The target was a Cupin 2 conserved barrel domain-containing protein. Its binding site lay mainly on β-strands and extended into adjoining loops, presenting hydrophobic side chains alongside histidines and charged residues.

Target sequence: MGRMDDVTALAAEHLALARKDPHGRSAYLFLHDGPLRQSVIALTQGSSLEEHNTPPAASIHVLQGSVRLTEGTADQDIPAGCVQRVPPLRHGVLALEDAVFILTAVTGTD

Starting sequence of the 85-residue minibinder: HSYESIEELKDELLKALVEFAVNNGYAWNWAERVYQLFLKYYKENGGKVDVKELVKYIAEKMPDEKEKKLIRKAKKVFEDVLERR

The predicted pose of the binder on its target:
Amino acid sequence: MGRMDDVTALAAEHLALARKDPHGRSAYLFLHDGPLRQSVIALTQGSSLEEHNTPPAASIHVLQGSVRLTEGTADQDIPAGCVQRVPPLRHGVLALEDAVFILTAVTGTD
Amino acid sequence: HSYESIEELKDELLKALVEFAVNNGYAWNWAERVYQLFLKYYKENGGKVDVKELVKYIAEKMPDEKEKKLIRKAKKVFEDVLERR
Repeated sequence: MGRMDDVTALAAEHLALARKDPHGRSAYLFLHDGPLRQSVIALTQGSSLEEHNTPPAASIHVLQGSVRLTEGTADQDIPAGCVQRVPPLRHGVLALEDAVFILTAVTGTD
Repeated sequence: HSYESIEELKDELLKALVEFAVNNGYAWNWAERVYQLFLKYYKENGGKVDVKELVKYIAEKMPDEKEKKLIRKAKKVFEDVLERR
């Protein structure tokens, strides 16, 4: 019998945790299968994440709220229900409102 | 508490590094890079880990002082996961 994760429950849990966090952030890696990673990430309005390196193949799937991907001076807003490829250049993620998203990434193997 | 396998330890470490990275405002790739350096250290040292030496090893690989300081702040994460007996 395989294990499953309830992403709706994870989203609610991690949004609550983010609201208690002094910096408005919470994350949990719920899937680690060879090169495949999936995390739930919650950010309160105005909170942000910064990426310093070009990521491997990755996507952001917004479950609740909306976020802005920033790439240099180019911005892409992602509303709930939408999936966006993470761009190859260095970027940031800004919560435009309290938001929760799934990050999927394909990286190197263990 | 102890780990039943190295794979369980690796899983717990990556989970902890992702949480740490996001709490400090960094996205997932920072955590993955640190995790890969741990794997390299682990392999090069025959599966033996000294957290102080590990932190020094990873910090020496960071590109600037801001990231070196963040690795030193992550020492507690490494201790909590790797020294769990």

All structures and binding changes described here were computational predictions, not experimental observations.

In the starting design, binder helix 1 lay across target residues including A27, L29, H32 and I41. The following binder loop formed backbone hydrogen bonds with target E50, and helix 2 reached target R37, N53, L103 and T107. Every mutation was made in the binder, and each variant was built on and compared with the current lead, the best design up to that point.

## Variant 1: N24→D

N24→D placed a negative charge in helix 1, where the asparagine had only grazed target R25. Introduced into the starting design, it produced no net change in predicted binding. The aspartate remained at the edge of R25 without forming a salt bridge, suggesting that opposite charges gain little from mere proximity.

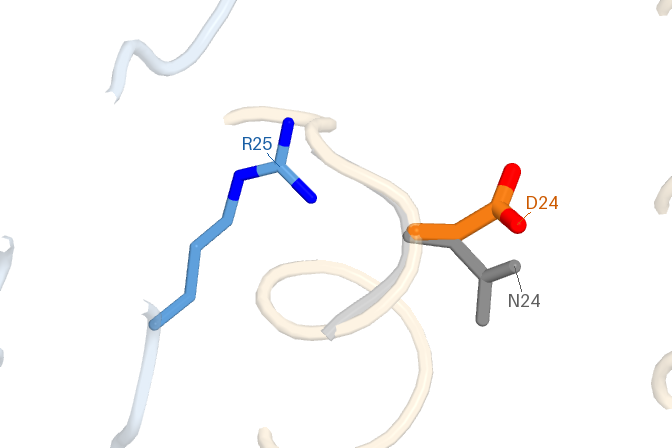
N24→D beside target R25, with the old side chain in gray, the new one in orange and the target in blue. In every panel, a dashed line is a polar contact in that particular model; a bond that most other predictions lack is treated as absent in the text.

## Variant 2: E32→N

E32→N shortened and neutralized a helix 2 glutamate that formed a salt bridge with target R37 and rested against T107. The variant's predicted engagement with the target faded sharply. Asparagine still met T107 and hydrogen-bonded to R37, while binder N29 lost a hydrogen bond to target E51. A neutral hydrogen bond was probably a poor substitute for the charge pair.

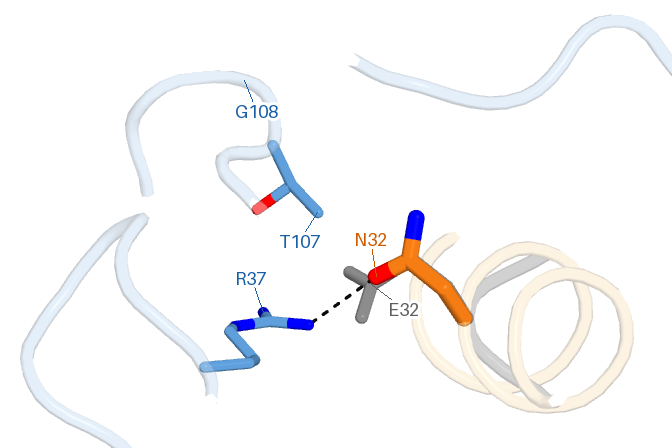
E32→N with target R37, T107 and G108.

## Variant 3: R33→Y

R33→Y put an aromatic ring in place of a helix 2 arginine that hydrogen-bonded to target N53. Computed affinity stood about level with that of the current lead. The tyrosine lay against target H52, as did binder W30 and P63, and binder K66 paired with target E50. Binder Y26 and A27 lost their packing against target H52 and E51, respectively, so gains and losses may have cancelled.

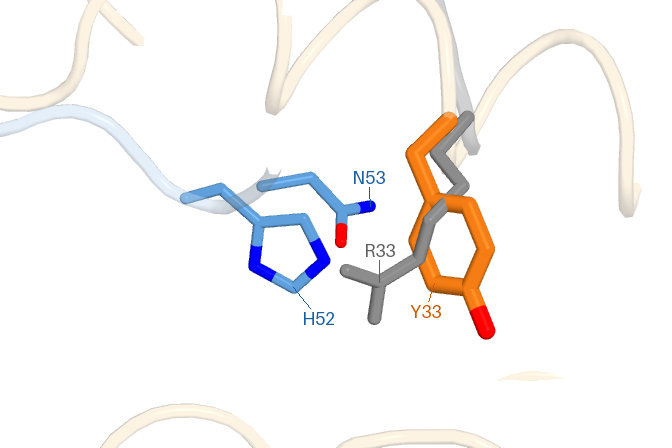
R33→Y with target H52 and N53.

## Variant 4: E67→L

E67→L substituted a hydrophobic residue for a helix 4 glutamate that scarcely reached target H52. The mutation produced a gain in predicted binding, and this variant became the current lead. Leucine packed against H52, while target E50 gained packing from binder Y26 and a salt bridge from binder K66. A nonpolar side chain probably covered the histidine ring better than a carboxylate, and removing an acid may also have eased the approach to E50.

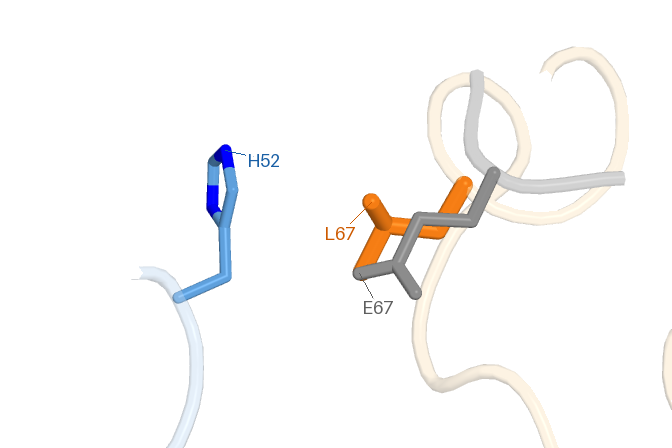
E67→L beside target H52.

## Variant 5: L14→F + A27→H

L14→F + A27→H enlarged two residues. L14 in helix 1 had contacted target L29, H32 and R37, while A27 in the binder loop had bonded to the backbone of target E50 and touched E51. Modelled engagement fell steeply. Phenylalanine kept the leucine's partners, but histidine lost the backbone bond and only brushed target E50 and H91. Binder V18 also left target L29. Disruption of the loop was a plausible cause, although neither mutation was tested alone.

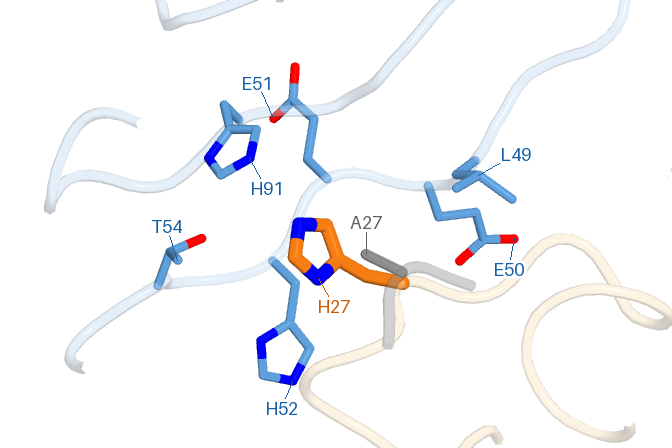
A27→H among target L49, E50, E51 and H91.

## Variant 6: N23→S + R33→K

N23→S + R33→K altered a helix 1 residue whose backbone bonded to target R25 and a helix 2 residue that now only skimmed target N53. Predicted affinity stood roughly level with that of the current lead. Serine preserved the backbone bond and lysine stayed marginal to N53, suggesting that neither original side chain contributed much.

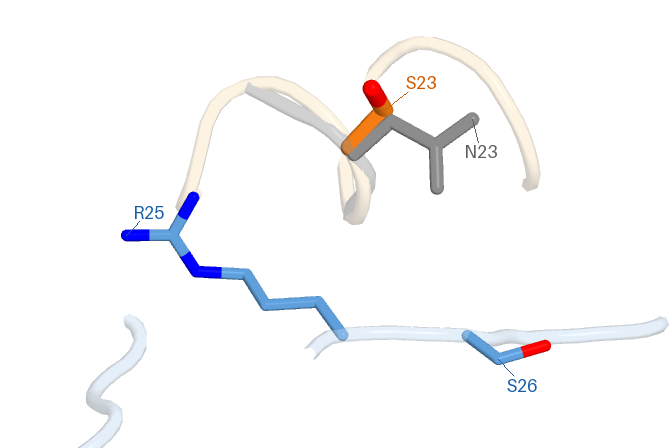
N23→S with target R25 and S26.

## Variant 7: A27→R + W28→V

A27→R + W28→V lengthened the loop residue beside target E50 and E51 and shrank the helix 2 residue lying on target L103. Together, the mutations produced a loss in predicted binding. Arginine kept the backbone bond to E50 and packed against target L49 and E50 instead of E51, while valine still reached L103. Either added bulk in the loop or a poorer fit of valine could have been responsible.

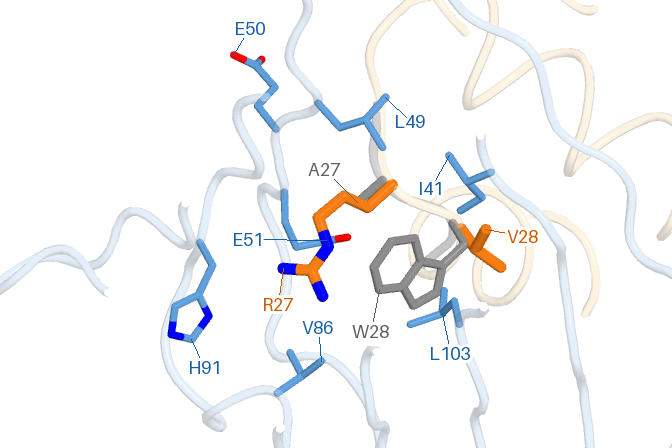
A27→R + W28→V with target L49, E50, E51 and L103.

## Variant 8: G25→L + L67→K

G25→L + L67→K replaced the loop glycine bonded to the backbone of target E50 and the helix 4 leucine covering target H52. The variant's computed engagement weakened greatly. Neither new residue held a stable contact with the target, and the salt bridge from binder K66 to E50 disappeared. Two points of attachment were thus lost at once, and their contributions could not be separated.

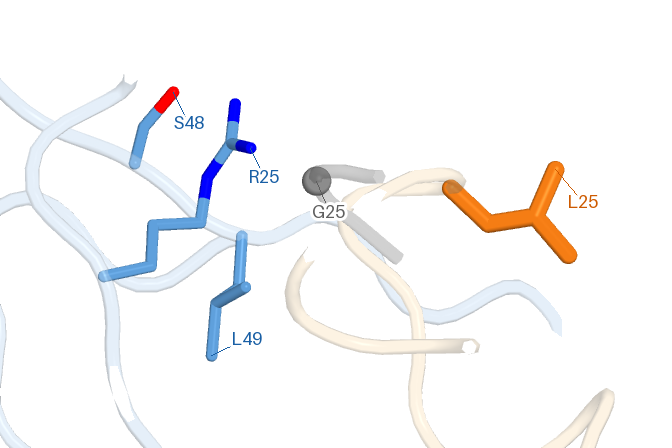
G25→L near target R25, S48 and L49.

## Variant 9: W28→P + R33→H

W28→P + R33→H changed helix 2, where the tryptophan lay on target L103 and the arginine made only glancing contact with N53. Predicted affinity stood above that of the current lead, and both mutations were carried forward. Proline contacted target I41 as well as L103, and both the histidine and binder N29 settled against target N53, although binder Y35 lost its contacts with target D110. Proline often suits the start of a helix and may have steadied this one against the hydrophobic patch, but its effect was not isolated.

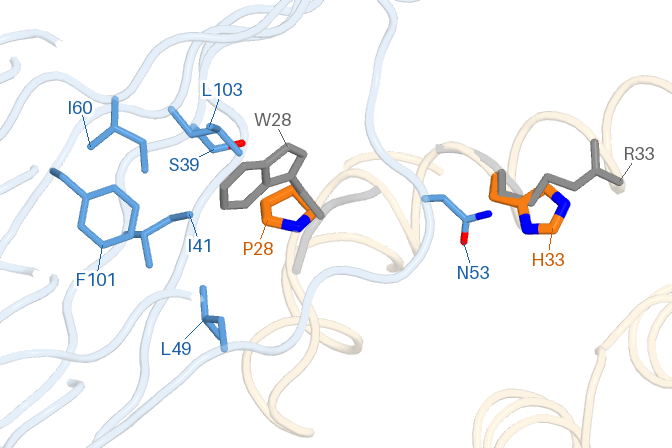
W28→P + R33→H with target I41, N53 and L103.

## Variant 10: Y26→F

Y26→F removed the hydroxyl from a loop tyrosine resting against target E50 and H52. Introduced into the current lead, it produced no net change in modelled binding. Phenylalanine retained both contacts, and binder K66 formed a salt bridge with E50. The ring therefore appeared to matter more than its hydroxyl.

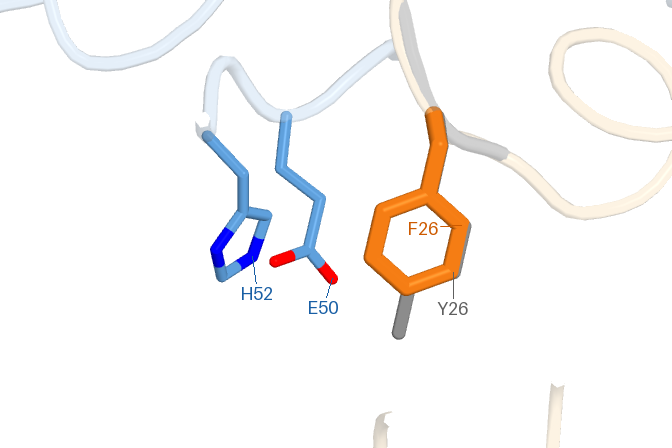
Y26→F with target E50 and H52.

## Variant 11: G25→V

G25→V added a branched side chain to the loop residue whose backbone paired with target E50. Predicted engagement dropped sharply. Valine nevertheless kept that hydrogen bond and added packing against target R25 and E50, so the contacts did not explain the loss. Glycine can adopt backbone angles that are unfavorable for valine, and the loop may have depended on that freedom.

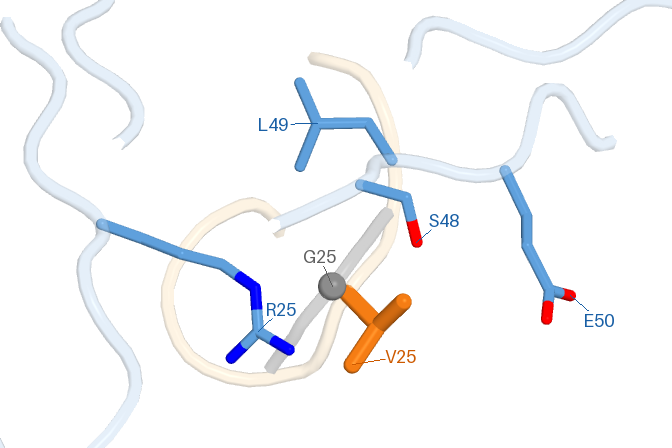
G25→V with target R25, S48, L49 and E50.

## Variant 12: G25→D + P28→T

G25→D + P28→T exchanged the glycine bonded to target E50 and the proline contacting target I41 and L103. Computed affinity stood far below that of the current lead. Aspartate formed a salt bridge with target R25 but lost the E50 backbone bond. Threonine kept only L103, and binder H33 left target N53. The result was consistent with a need for glycine, although removing the proline may have added to the cost.

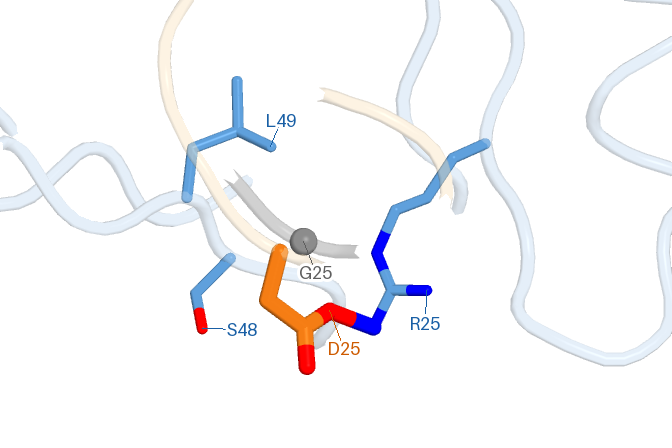
G25→D near target R25, S48 and L49.

## Variant 13: A27→R

A27→R, this time alone, replaced the loop alanine that bonded to the backbone of target E50 and touched E51. It produced a loss in predicted binding. Arginine kept the backbone bond, reached target L49 and V93 and formed a salt bridge with E51, while binder N29 shifted from target N53 and P55 toward E51 and T54. The cost of accommodating a long side chain may have outweighed its extra contacts.

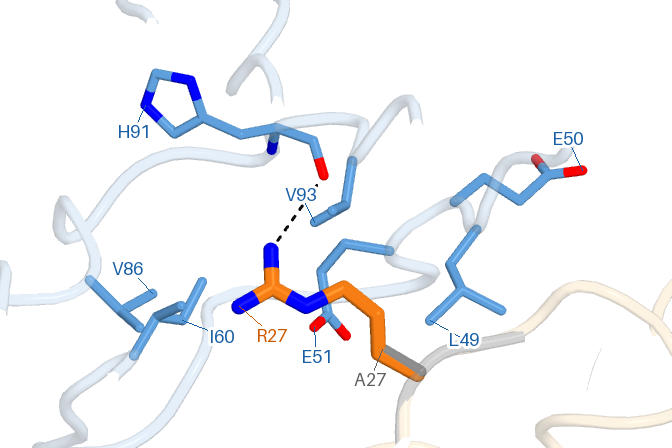
A27→R among target L49, E50, E51 and V93.

## Variant 14: Y26→N + Y35→T

Y26→N + Y35→T removed two rings, one in the loop against target E50 and H52, the other in helix 2 at the fringe of target H32 and R37. The variant's modelled engagement faded. Asparagine hydrogen-bonded to H52 but no longer packed against E50, and threonine made no persistent contact. Binder K15 also lost its bond to the backbone of target L29. Reduced aromatic packing at either position might have accounted for the decline.

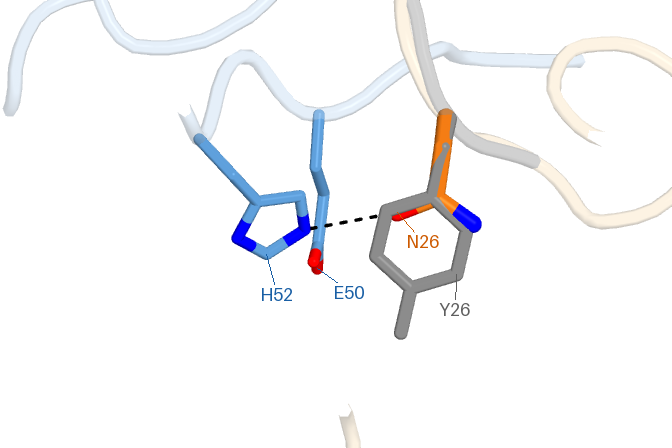
Y26→N with target E50 and H52.

## Variant 15: V22→I

V22→I added one carbon to a helix 1 side chain seated against target A27 and L49. Predicted affinity stood below that of the current lead. Isoleucine kept both partners and also touched target R25, S26 and I41. The wider contact may have reflected crowding in a space that valine already filled.

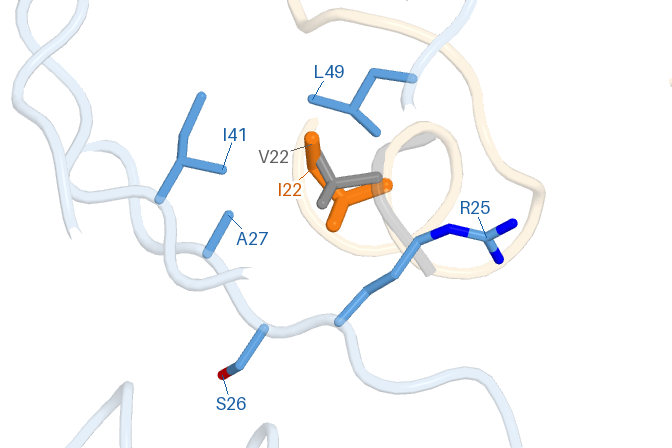
V22→I with target R25, S26, A27, I41 and L49.

## Variant 16: N23→S

N23→S, now on its own, shortened the helix 1 residue whose backbone bonded to target R25. It produced no net change in computed binding. The bond persisted, and binder K66 paired with target E50. As in variant 6, a contact made through the main chain seemed to tolerate a smaller side chain.

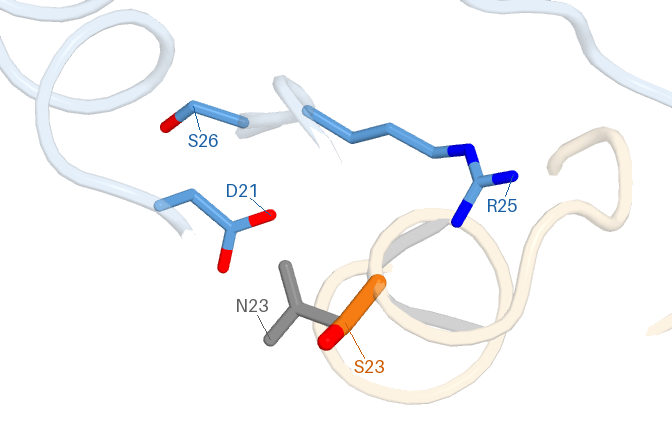
N23→S with target D21, R25 and S26.

## Variant 17: E32→T

E32→T put a short, neutral residue in place of the helix 2 glutamate that paired with target R37 and touched T107. The variant's predicted engagement weakened. Threonine retained T107 but lost R37, which again suggested that the salt bridge was the valuable interaction at this position.

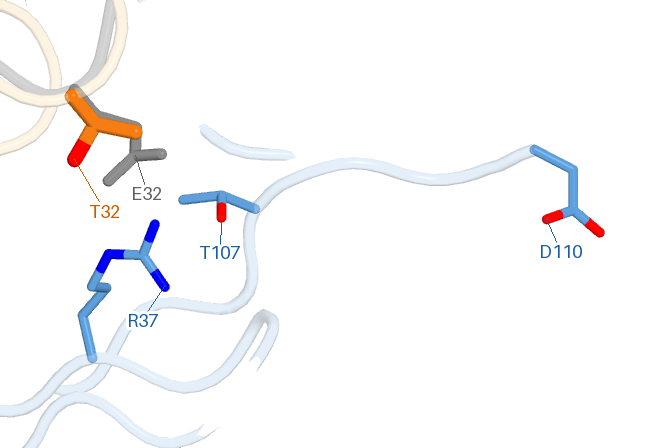
E32→T with target R37, T107 and D110.

## Variant 18: L14→E + E32→D

L14→E + E32→D introduced an acid at the helix 1 position facing target L29, H32 and R37, and shortened the acid already paired with R37. Modelled affinity stood below that of the current lead. Both new residues formed salt bridges with R37, and E14 hydrogen-bonded to target H32, while binder Y26 lost contact with target H52. Partly burying a charge in place of leucine may have been costly, or aspartate may have paired with poorer geometry.

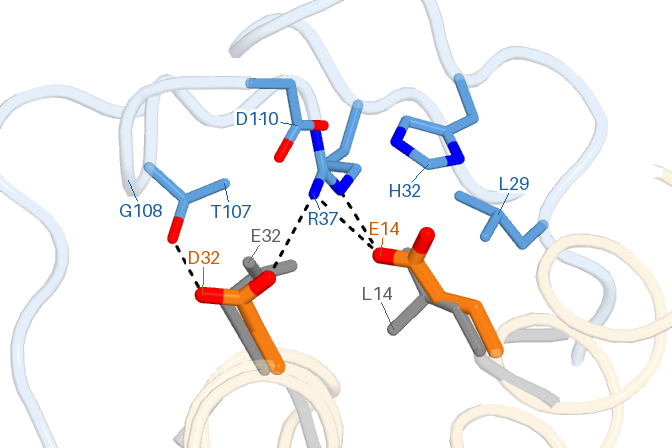
L14→E + E32→D with target L29, H32, R37 and T107.

## Variant 19: N29→S + D64→E

N29→S + D64→E altered a helix 2 asparagine, which bonded to the backbone of target N53 and lay against N53 and P55, and a loop aspartate with no lasting target contact. The pair produced a gain in predicted binding and was retained. Serine kept the N53 bond and added one to target E51, while E64 just reached target H52 and R90. Binder Y35 met target H32, and binder K66 paired with target E50. The compact hydroxyl may have fitted this polar region well, but neither mutation could be credited alone.

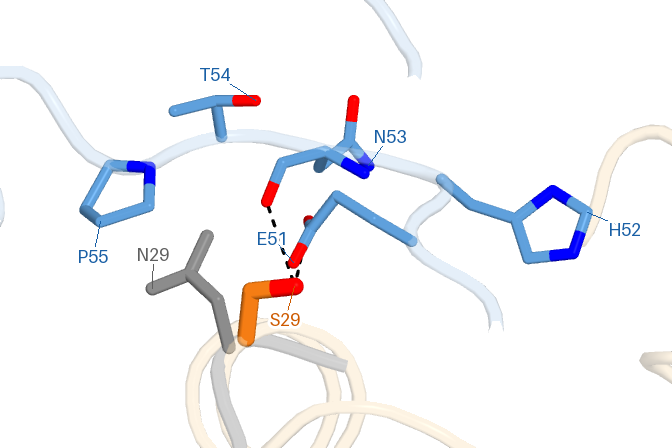
N29→S with target E51, H52, N53, T54 and P55.

## Final design

Variant 19 was the best design overall, with predicted binding far stronger than that of the starting design. It carried W28→P + N29→S + R33→H + D64→E + E67→L.

Final sequence: HSYESIEELKDELLKALVEFAVNNGYAPSWAEHVYQLFLKYYKENGGKVDVKELVKYIAEKMPEEKLKKLIRKAKKVFEDVLERR

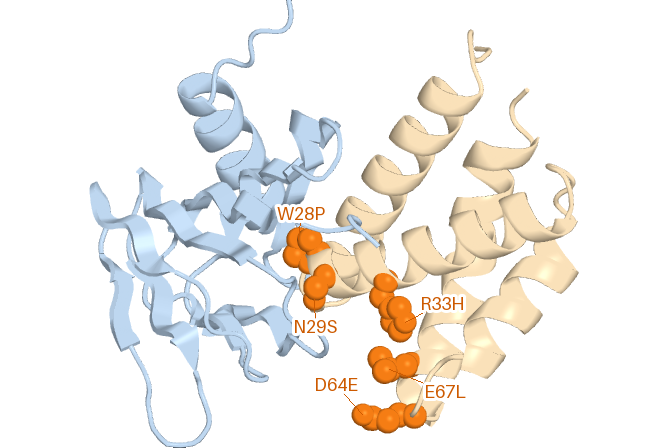
The final complex, with the target in pale blue, the binder in pale orange and the side chains that differ from the start as orange spheres.

## What the predictions favored

The predictions favored a compact binder loop paired with the backbone of target E50, with glycine at position 25, alanine at 27 and an aromatic ring, either tyrosine or phenylalanine, at 26. They also favored glutamate at binder position 32 opposite target R37, and hydrophobic leucine at 67 against target H52. In helix 1, binder L14, V18 and V22 supplied aliphatic packing across target L29, A27, I41 and L49, flanked by hydrogen bonds from binder D11, K15 and the backbone of N23.

Proline at binder position 28, against target I41 and L103, and serine at 29, bonded to target E51 and N53, belonged to favorable variants, although each arrived with a second mutation. Binder positions 23, 24 and 33 tolerated the substitutions tried.

The predictions argued against adding a side chain at binder position 25, enlarging residue 22 or 27, or removing the charge at 32. Several variants gained contacts or even salt bridges and still lost predicted affinity, so side chains that fitted the available space and backbone shape appeared to serve this target better than those that simply touched more of it.